The starting design is a helical minibinder of 88 residues, set against putative antitermination protein Q from Escherichia coli.

Target sequence: MRDIQMVLERWGAWAASGNTGVDYSPIAAGFKGLLPSTAKPRPACSDDDGLIIENCLTRLKKKKPDEYSLLVAHYLLRISKRQIARTRKKSEKAIRIEMQIAEGFIDGCLSMLGVRLEMDDWLPKKVKND

Starting design: SEYEDAVNNARMILRRFVIAQKKYKMSREEAIEEALKKLEGVSEEVKEIFRKKMEELGEEGEGLSKKEENELIEKLAEEIAEEELKLQ

Binder helix 1 forms most of the interface, with Met12, Arg15, Arg16 and Ile19 gathered around target Leu51. Salt bridges join binder Arg16 and Lys38 to target Asp48, binder Lys23 to target Asp47, and binder Asp5 to target Arg59. From helix 4, binder Lys66 rests on a target loop at Val22 and Asp23.

All structures and outcomes here come from computational prediction of the interface, not from measurement. Every change is made to the binder's running best, initially the starting design.

## Mutant 1

Problem: What does p.Arg11Asn + p.Met12Tyr + p.Lys22Glu do in helix 1?

Solution: Predicted binding is reduced. Position 11 escapes a like charge, target Lys62, and Tyr12 adds target Ile52 to its packing, while Glu22 still only grazes target Asn19. Binder Arg15 loses target Leu51, however, which may outweigh the gains.

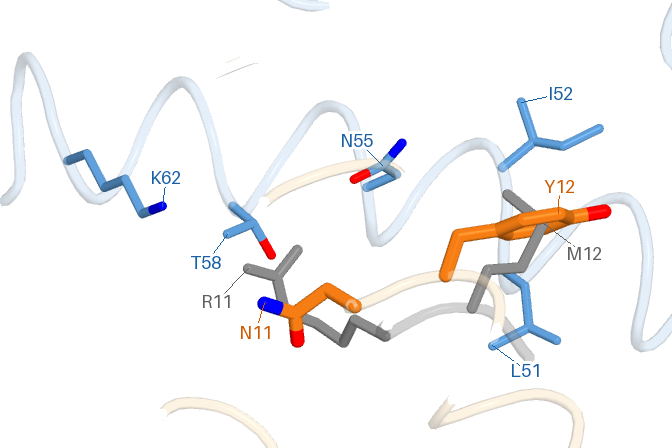
Binder p.Met12Tyr + p.Arg11Asn near target Leu51, Ile52 and Lys62, with old side chains gray, new ones orange and target residues blue. Throughout, dashed lines are the polar contacts of just the one model drawn; the description keeps to bonds found in a majority of the models.

## Mutant 2

Problem: How does the charge reversal p.Arg16Glu fare?

Solution: It is a far poorer predicted binder, with no reliable placement. Arg16 pairs with target Asp48 and lies against target Leu51; glutamate probably turns that attraction into repulsion.

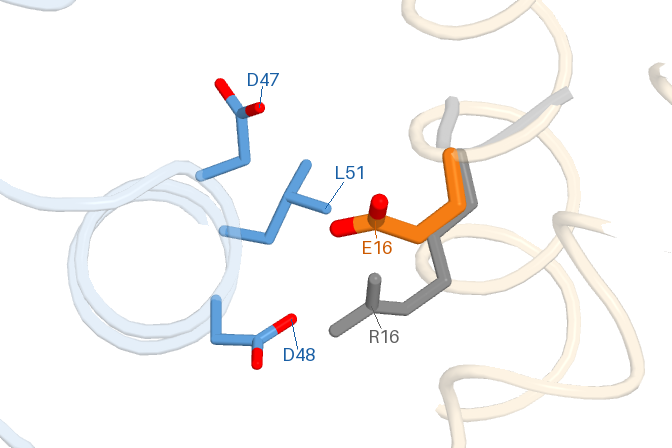
p.Arg16Glu, overlaid on the earlier pose, near target Asp48 and Leu51.

## Mutant 3

Problem: What follows from p.Arg15Leu, midway along helix 1?

Solution: Predicted binding improves, giving a new running best. Leucine keeps arginine's packing on target Val22 and Leu51 and adds Gly21. Binder Met12 also gains target Asn55. An uncharged, greasy side chain seems to suit this nonpolar patch.

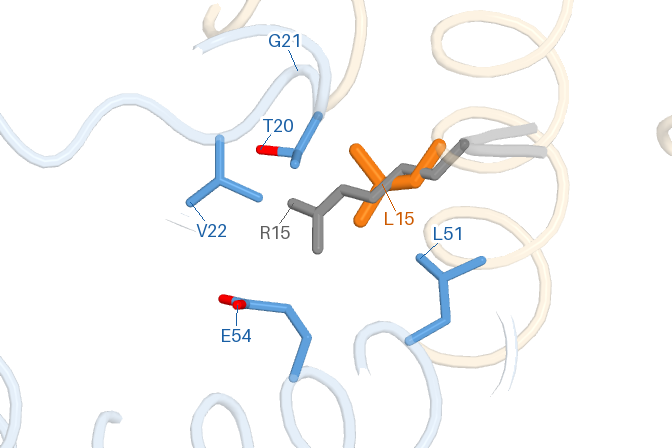
p.Arg15Leu among target Gly21, Val22 and Leu51.

## Mutant 4

Problem: What about p.Arg16Gln + p.Lys23Arg + p.Lys66Asn + p.Lys67Arg, across helices 1 and 4?

Solution: Predicted binding drops sharply, and no dependable pose emerges. Glutamine cannot form Arg16's salt bridge, and asparagine may be too short for Lys66's hydrogen bond to the target Gly18 backbone. No single change is isolated.

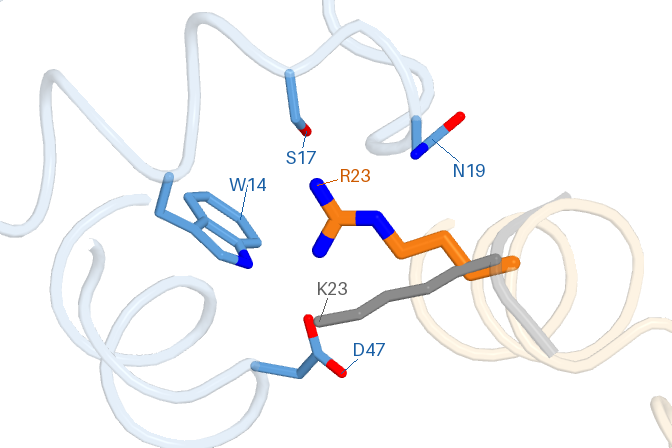
p.Lys23Arg, overlaid on the earlier pose, near target Asn19 and Asp47.

## Mutant 5

Problem: What does p.Val42Tyr + p.Asn70Ser + p.Glu74Asp do in a loop and helix 4?

Solution: This better predicted binder becomes the running best. Positions 42 and 74 make no lasting target contact before or after, and Ser70 merely brushes target Asp23, where asparagine packs. Binder Ile19 gains target Thr20, but the contacts offer no clear explanation.

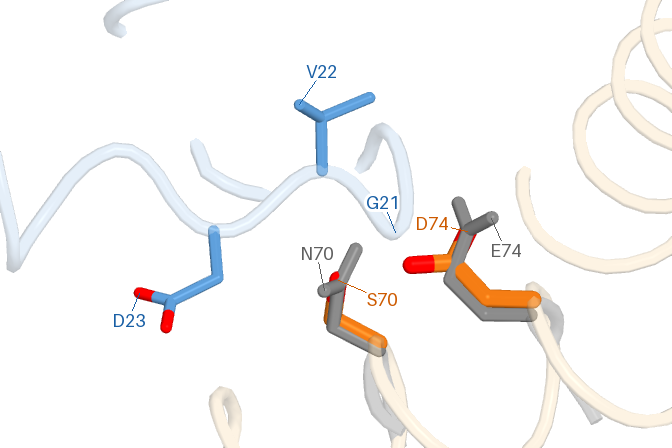
p.Asn70Ser + p.Glu74Asp near target Gly21 and Asp23.

## Mutant 6

Problem: How does helix 1 take p.Arg11Lys + p.Arg16Gly + p.Lys23Ala?

Solution: Predicted binding is greatly reduced, leaving the placement uncertain. The side chains bridging to target Asp48 and Asp47 both go, a likely cause. Glycine may also loosen the helix, and lysine may not keep Arg11's hydrogen bond to target Thr58.

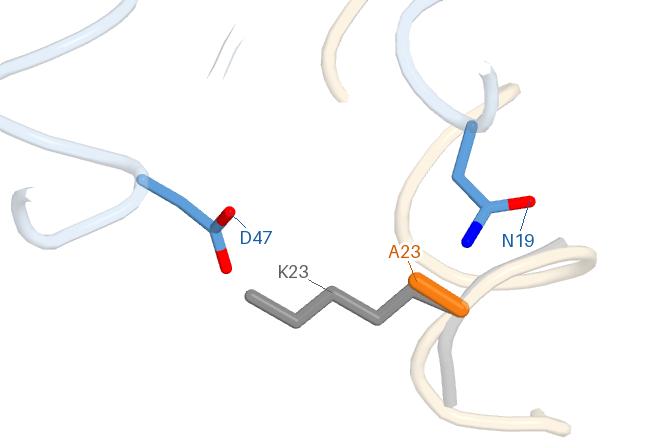
p.Lys23Ala, overlaid on the earlier pose, near target Asn19 and Asp47.

## Mutant 7

Problem: Where does p.Tyr3Phe + p.Asn8Asp + p.Glu34Ser + p.Ser70Asn lead?

Solution: It yields a poorer predicted binder. Position 8 trades a hydrogen bond to target Lys62 for salt bridges with Arg59 and Lys62, and Asn70 bonds to the target Asp23 backbone. Positions 3 and 34 stay off the interface. Packing on target Asn19 and Gly21 is lost elsewhere, perhaps offsetting the new bonds.

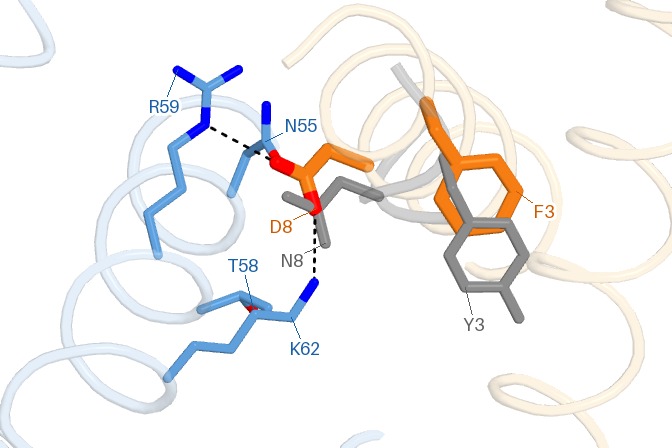
p.Asn8Asp + p.Tyr3Phe with target Arg59 and Lys62.

## Mutant 8

Problem: What comes of p.Asn8Pro + p.Ile13Gln + p.Met54Leu + p.Ile73Thr, spread over three helices?

Solution: Predicted binding is improved, and all four changes join the running best. Pro8 packs against target Thr58 and Arg59 instead of bonding to Lys62. Nearby, binder Glu4 pairs with target Lys63, and binder Asn9 bonds to target Asn55 and Arg59. Positions 13 and 54 remain out of contact, and position 73 leaves target Gly21. The start of helix 1 may sit more snugly, though proline cannot be credited alone.

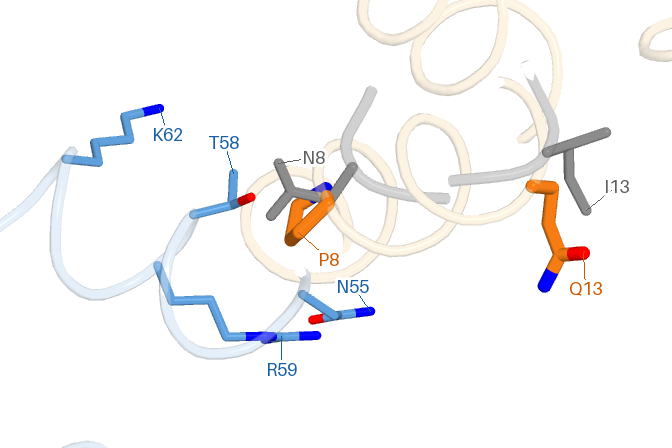
p.Asn8Pro + p.Ile13Gln with target Thr58, Arg59 and Lys62.

## Mutant 9

Problem: What is the effect of p.Asn9Gln + p.Lys23Val + p.Lys66Val?

Solution: The mutant is a much poorer predicted binder, without a trustworthy pose. Valines can supply neither Lys23's salt bridge to target Asp47 nor Lys66's bond to target Gly18. The longer Gln9 may also disturb asparagine's hydrogen bonds.

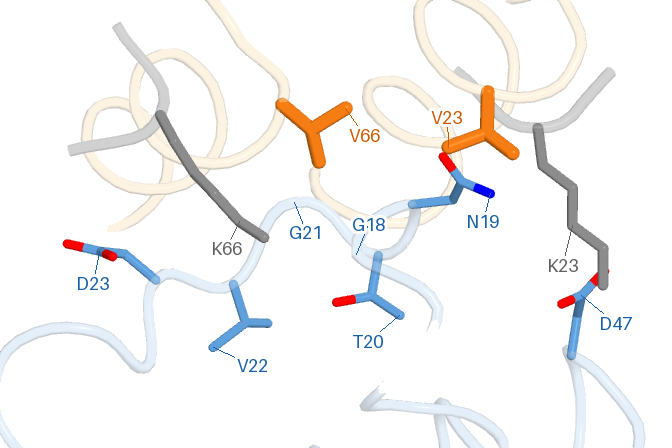
p.Lys23Val + p.Lys66Val, overlaid on the earlier pose, near target Gly18 and Asp47.

## Mutant 10

Problem: How does p.Pro8His + p.Met12Ile + p.Leu15Ile + p.Lys22Asp play out along helix 1?

Solution: Predicted binding falls steeply. His8 and Asp22 keep their partners, but Ile12 loses target Ile52, and Ile15 exchanges target Gly21 and Val22 for Thr20. Bonds to target Lys63 and Arg59 also break. Isoleucine branches close to the backbone and may fit this surface badly.

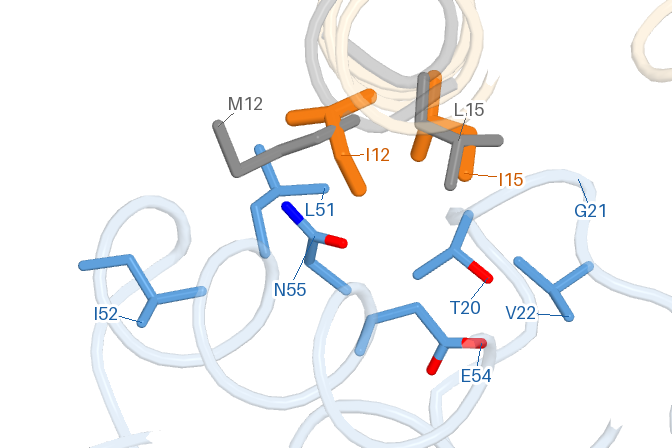
p.Leu15Ile + p.Met12Ile near target Val22, Leu51 and Ile52.

## Mutant 11

Problem: What does p.Lys66Tyr do in helix 4?

Solution: Predicted binding is essentially unchanged, so the running best keeps lysine. Tyrosine preserves the contacts with target Gly18 and Asp23 and adds backbone hydrogen bonds to target Gly21 and Val22. The extra contacts bring no evident benefit, but the charge appears dispensable.

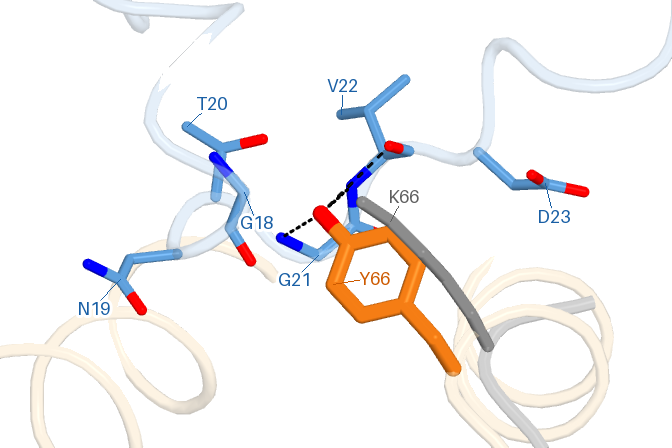
p.Lys66Tyr beside target Gly18, Gly21, Val22 and Asp23.

## Mutant 12

Problem: How does p.Ile19Trp fare in helix 1?

Solution: Predicted binding is much reduced. Isoleucine nestles against target Trp14, Thr20 and Leu51. Tryptophan gains Asn19 and a hydrogen bond to Asp47 but loses Leu51, while binder Lys23 stops packing on target Asp47. The ring is probably too bulky here.

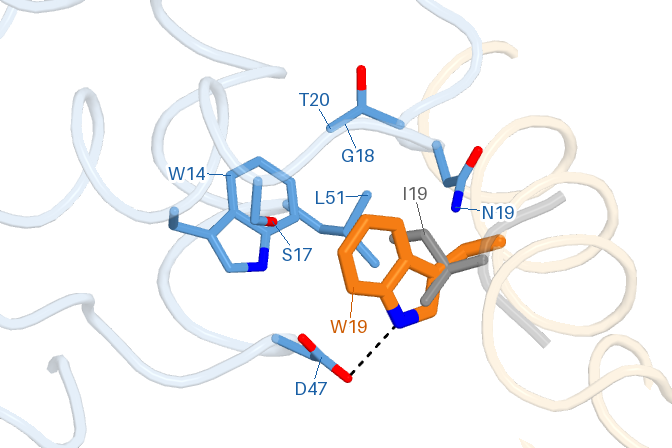
p.Ile19Trp among target Trp14, Asp47 and Leu51.

## Mutant 13

Problem: What happens with p.Arg16Tyr + p.Lys23Tyr + p.Tyr24Ala?

Solution: A far poorer predicted binder results, with no convincing placement. The changes remove two salt bridges and Tyr24's hydrogen bond, all directed at target Asp47 and Asp48. Neutral rings seem poor substitutes at this acidic pair.

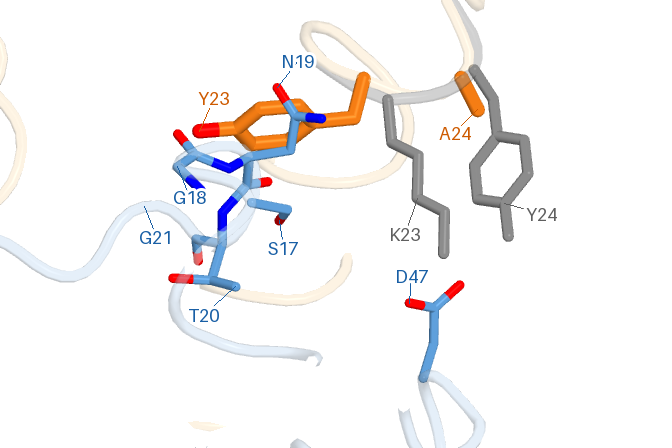
p.Lys23Tyr + p.Tyr24Ala, overlaid on the earlier pose, near target Asn19 and Asp47.

## Mutant 14

Problem: What about p.Glu4Lys + p.Arg16Gln + p.Lys23Arg, all in helix 1?

Solution: Predicted binding is reduced. Lys4 loses the salt bridge to target Lys63, and Gln16 loses that to target Asp48 while still touching Leu51. Arg23 retains target Asp47 and adds hydrogen bonds to Trp14, Ser17 and Gly18, apparently too little compensation.

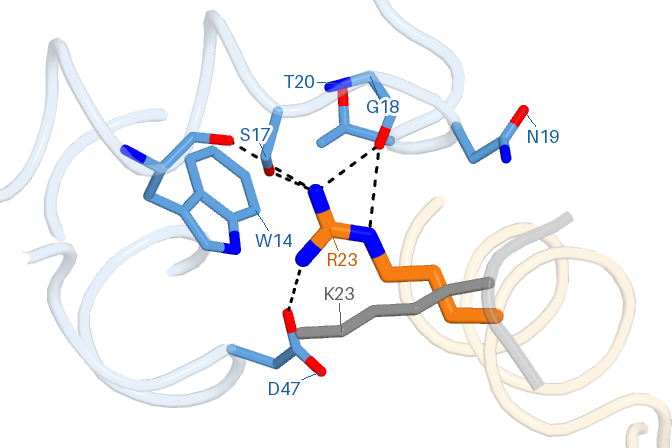
p.Lys23Arg with target Trp14, Ser17, Gly18 and Asp47.

## Mutant 15

Problem: What does p.Arg11Trp + p.Lys38Tyr + p.Lys66Met bring?

Solution: Predicted binding suffers heavily, and the pose becomes unreliable. Arg11's salt bridge to target Glu54 and Lys38's to target Asp48 are no longer possible, and methionine cannot donate lysine's hydrogen bond. Their shares of the loss are unresolved.

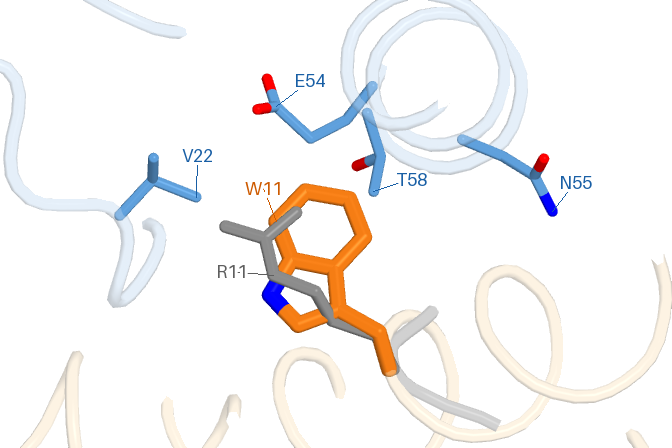
p.Arg11Trp, overlaid on the earlier pose, near target Glu54 and Thr58.

## Mutant 16

Problem: How does p.Pro8Asn + p.Asn9Leu + p.Arg11His affect the start of helix 1?

Solution: This is a poorer predicted binder. Position 8 shifts from target Thr58 and Arg59 to Asn55, Leu9 loses both of asparagine's hydrogen bonds, and His11 gives up target Glu54. Thinning this polar network plausibly explains the decline.

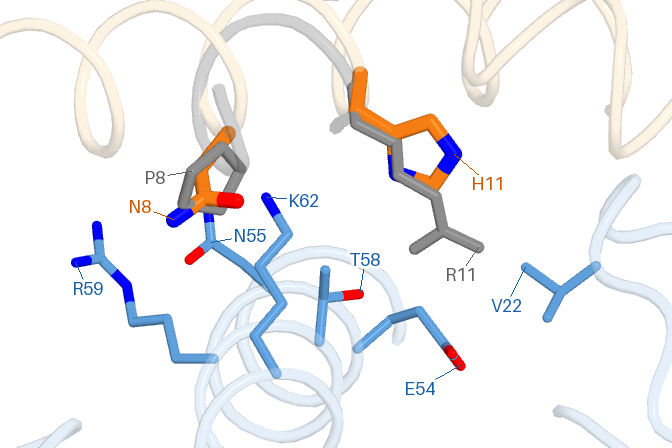
p.Pro8Asn + p.Arg11His near target Glu54, Asn55 and Thr58.

## Mutant 17

Problem: What follows from removing a charge with p.Asp5Asn?

Solution: Predicted binding stays about level, and aspartate is retained. The salt bridge to target Arg59 becomes a hydrogen bond, which seems sufficient here.

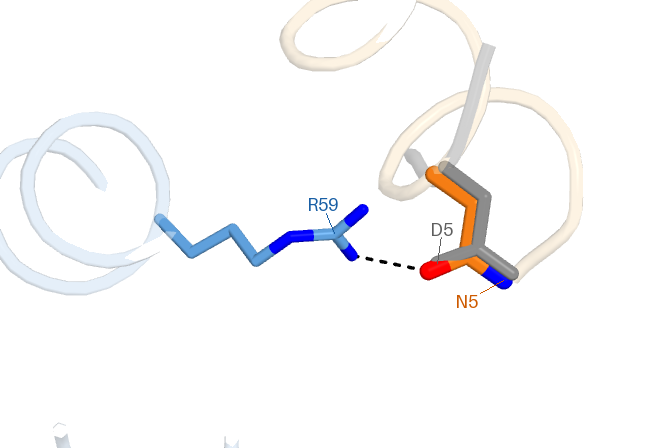
p.Asp5Asn beside target Arg59.

## Mutant 18

Problem: Where does p.Asp5Glu + p.Leu15Tyr + p.Arg16Phe + p.Lys66Ile lead?

Solution: Predicted binding is far weaker, with no credible pose. Glu5 keeps its charge, but Phe16 cannot pair with target Asp48, nor Ile66 bond to target Gly18. Tyr15 may also crowd the patch leucine fills.

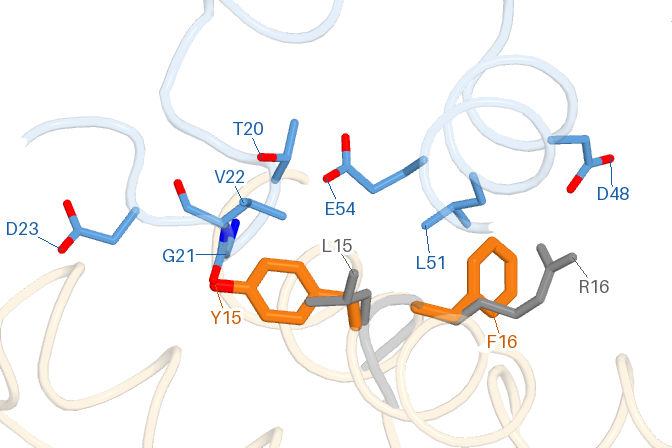
p.Leu15Tyr + p.Arg16Phe, overlaid on the earlier pose, near target Val22, Asp48 and Leu51.

## Mutant 19

Problem: What does the smaller side chain of p.Ile19Val do?

Solution: Predicted binding is about the same, so isoleucine stays. Valine keeps target Thr20, loses Trp14 and Leu51, and gains Asp47. Slight trimming appears easier to accommodate than tryptophan's bulk.

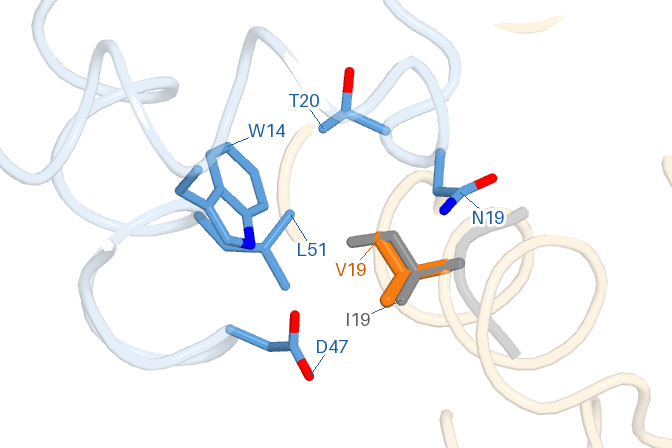
p.Ile19Val near target Thr20, Asp47 and Leu51.

## What the target wants

The overall best is mutant 8, which also carries the changes of mutants 3 and 5. It is a far better predicted binder than the start, with a confidently modelled interface.

Final design: SEYEDAVPNARMQLLRFVIAQKKYKMSREEAIEEALKKLEGYSEEVKEIFRKKLEELGEEGEGLSKKEESELTDKLAEEIAEEELKLQ

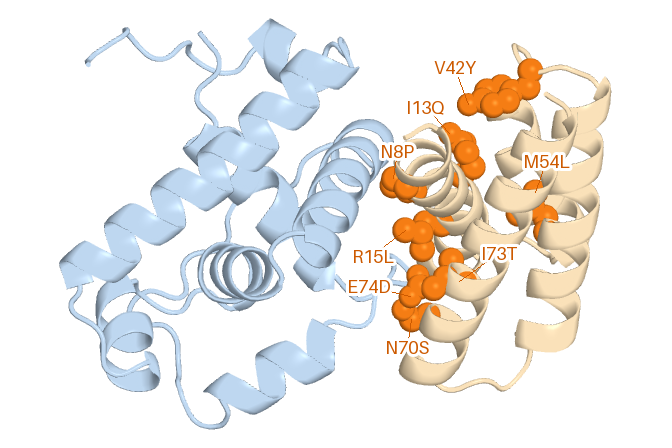
The final complex, with target pale blue, binder pale orange and side chains differing from the start as orange spheres.

The predictions favor a nonpolar center around target Leu51, built from binder Met12, Leu15 and a compact Ile19 or Val19. Beside it, they favor positive binder residues at 16, 23 and 38, facing target Asp47 and Asp48. Single changes support Leu15, Arg16 and modest size at 19; the evidence for 12, 23 and 38 comes from combinations.

Grouped changes also point to binder Glu4, Pro8, Asn9 and Arg11 along the target helix from Glu54 to Lys63. Binder position 5 accepts aspartate or asparagine, and 66 accepts lysine or tyrosine, both able to bond to the target loop's backbone.

The predictions argue against an acid at binder position 16, a large ring at 19, and stripping several salt bridges together. Extra contacts alone do not ensure better predicted binding.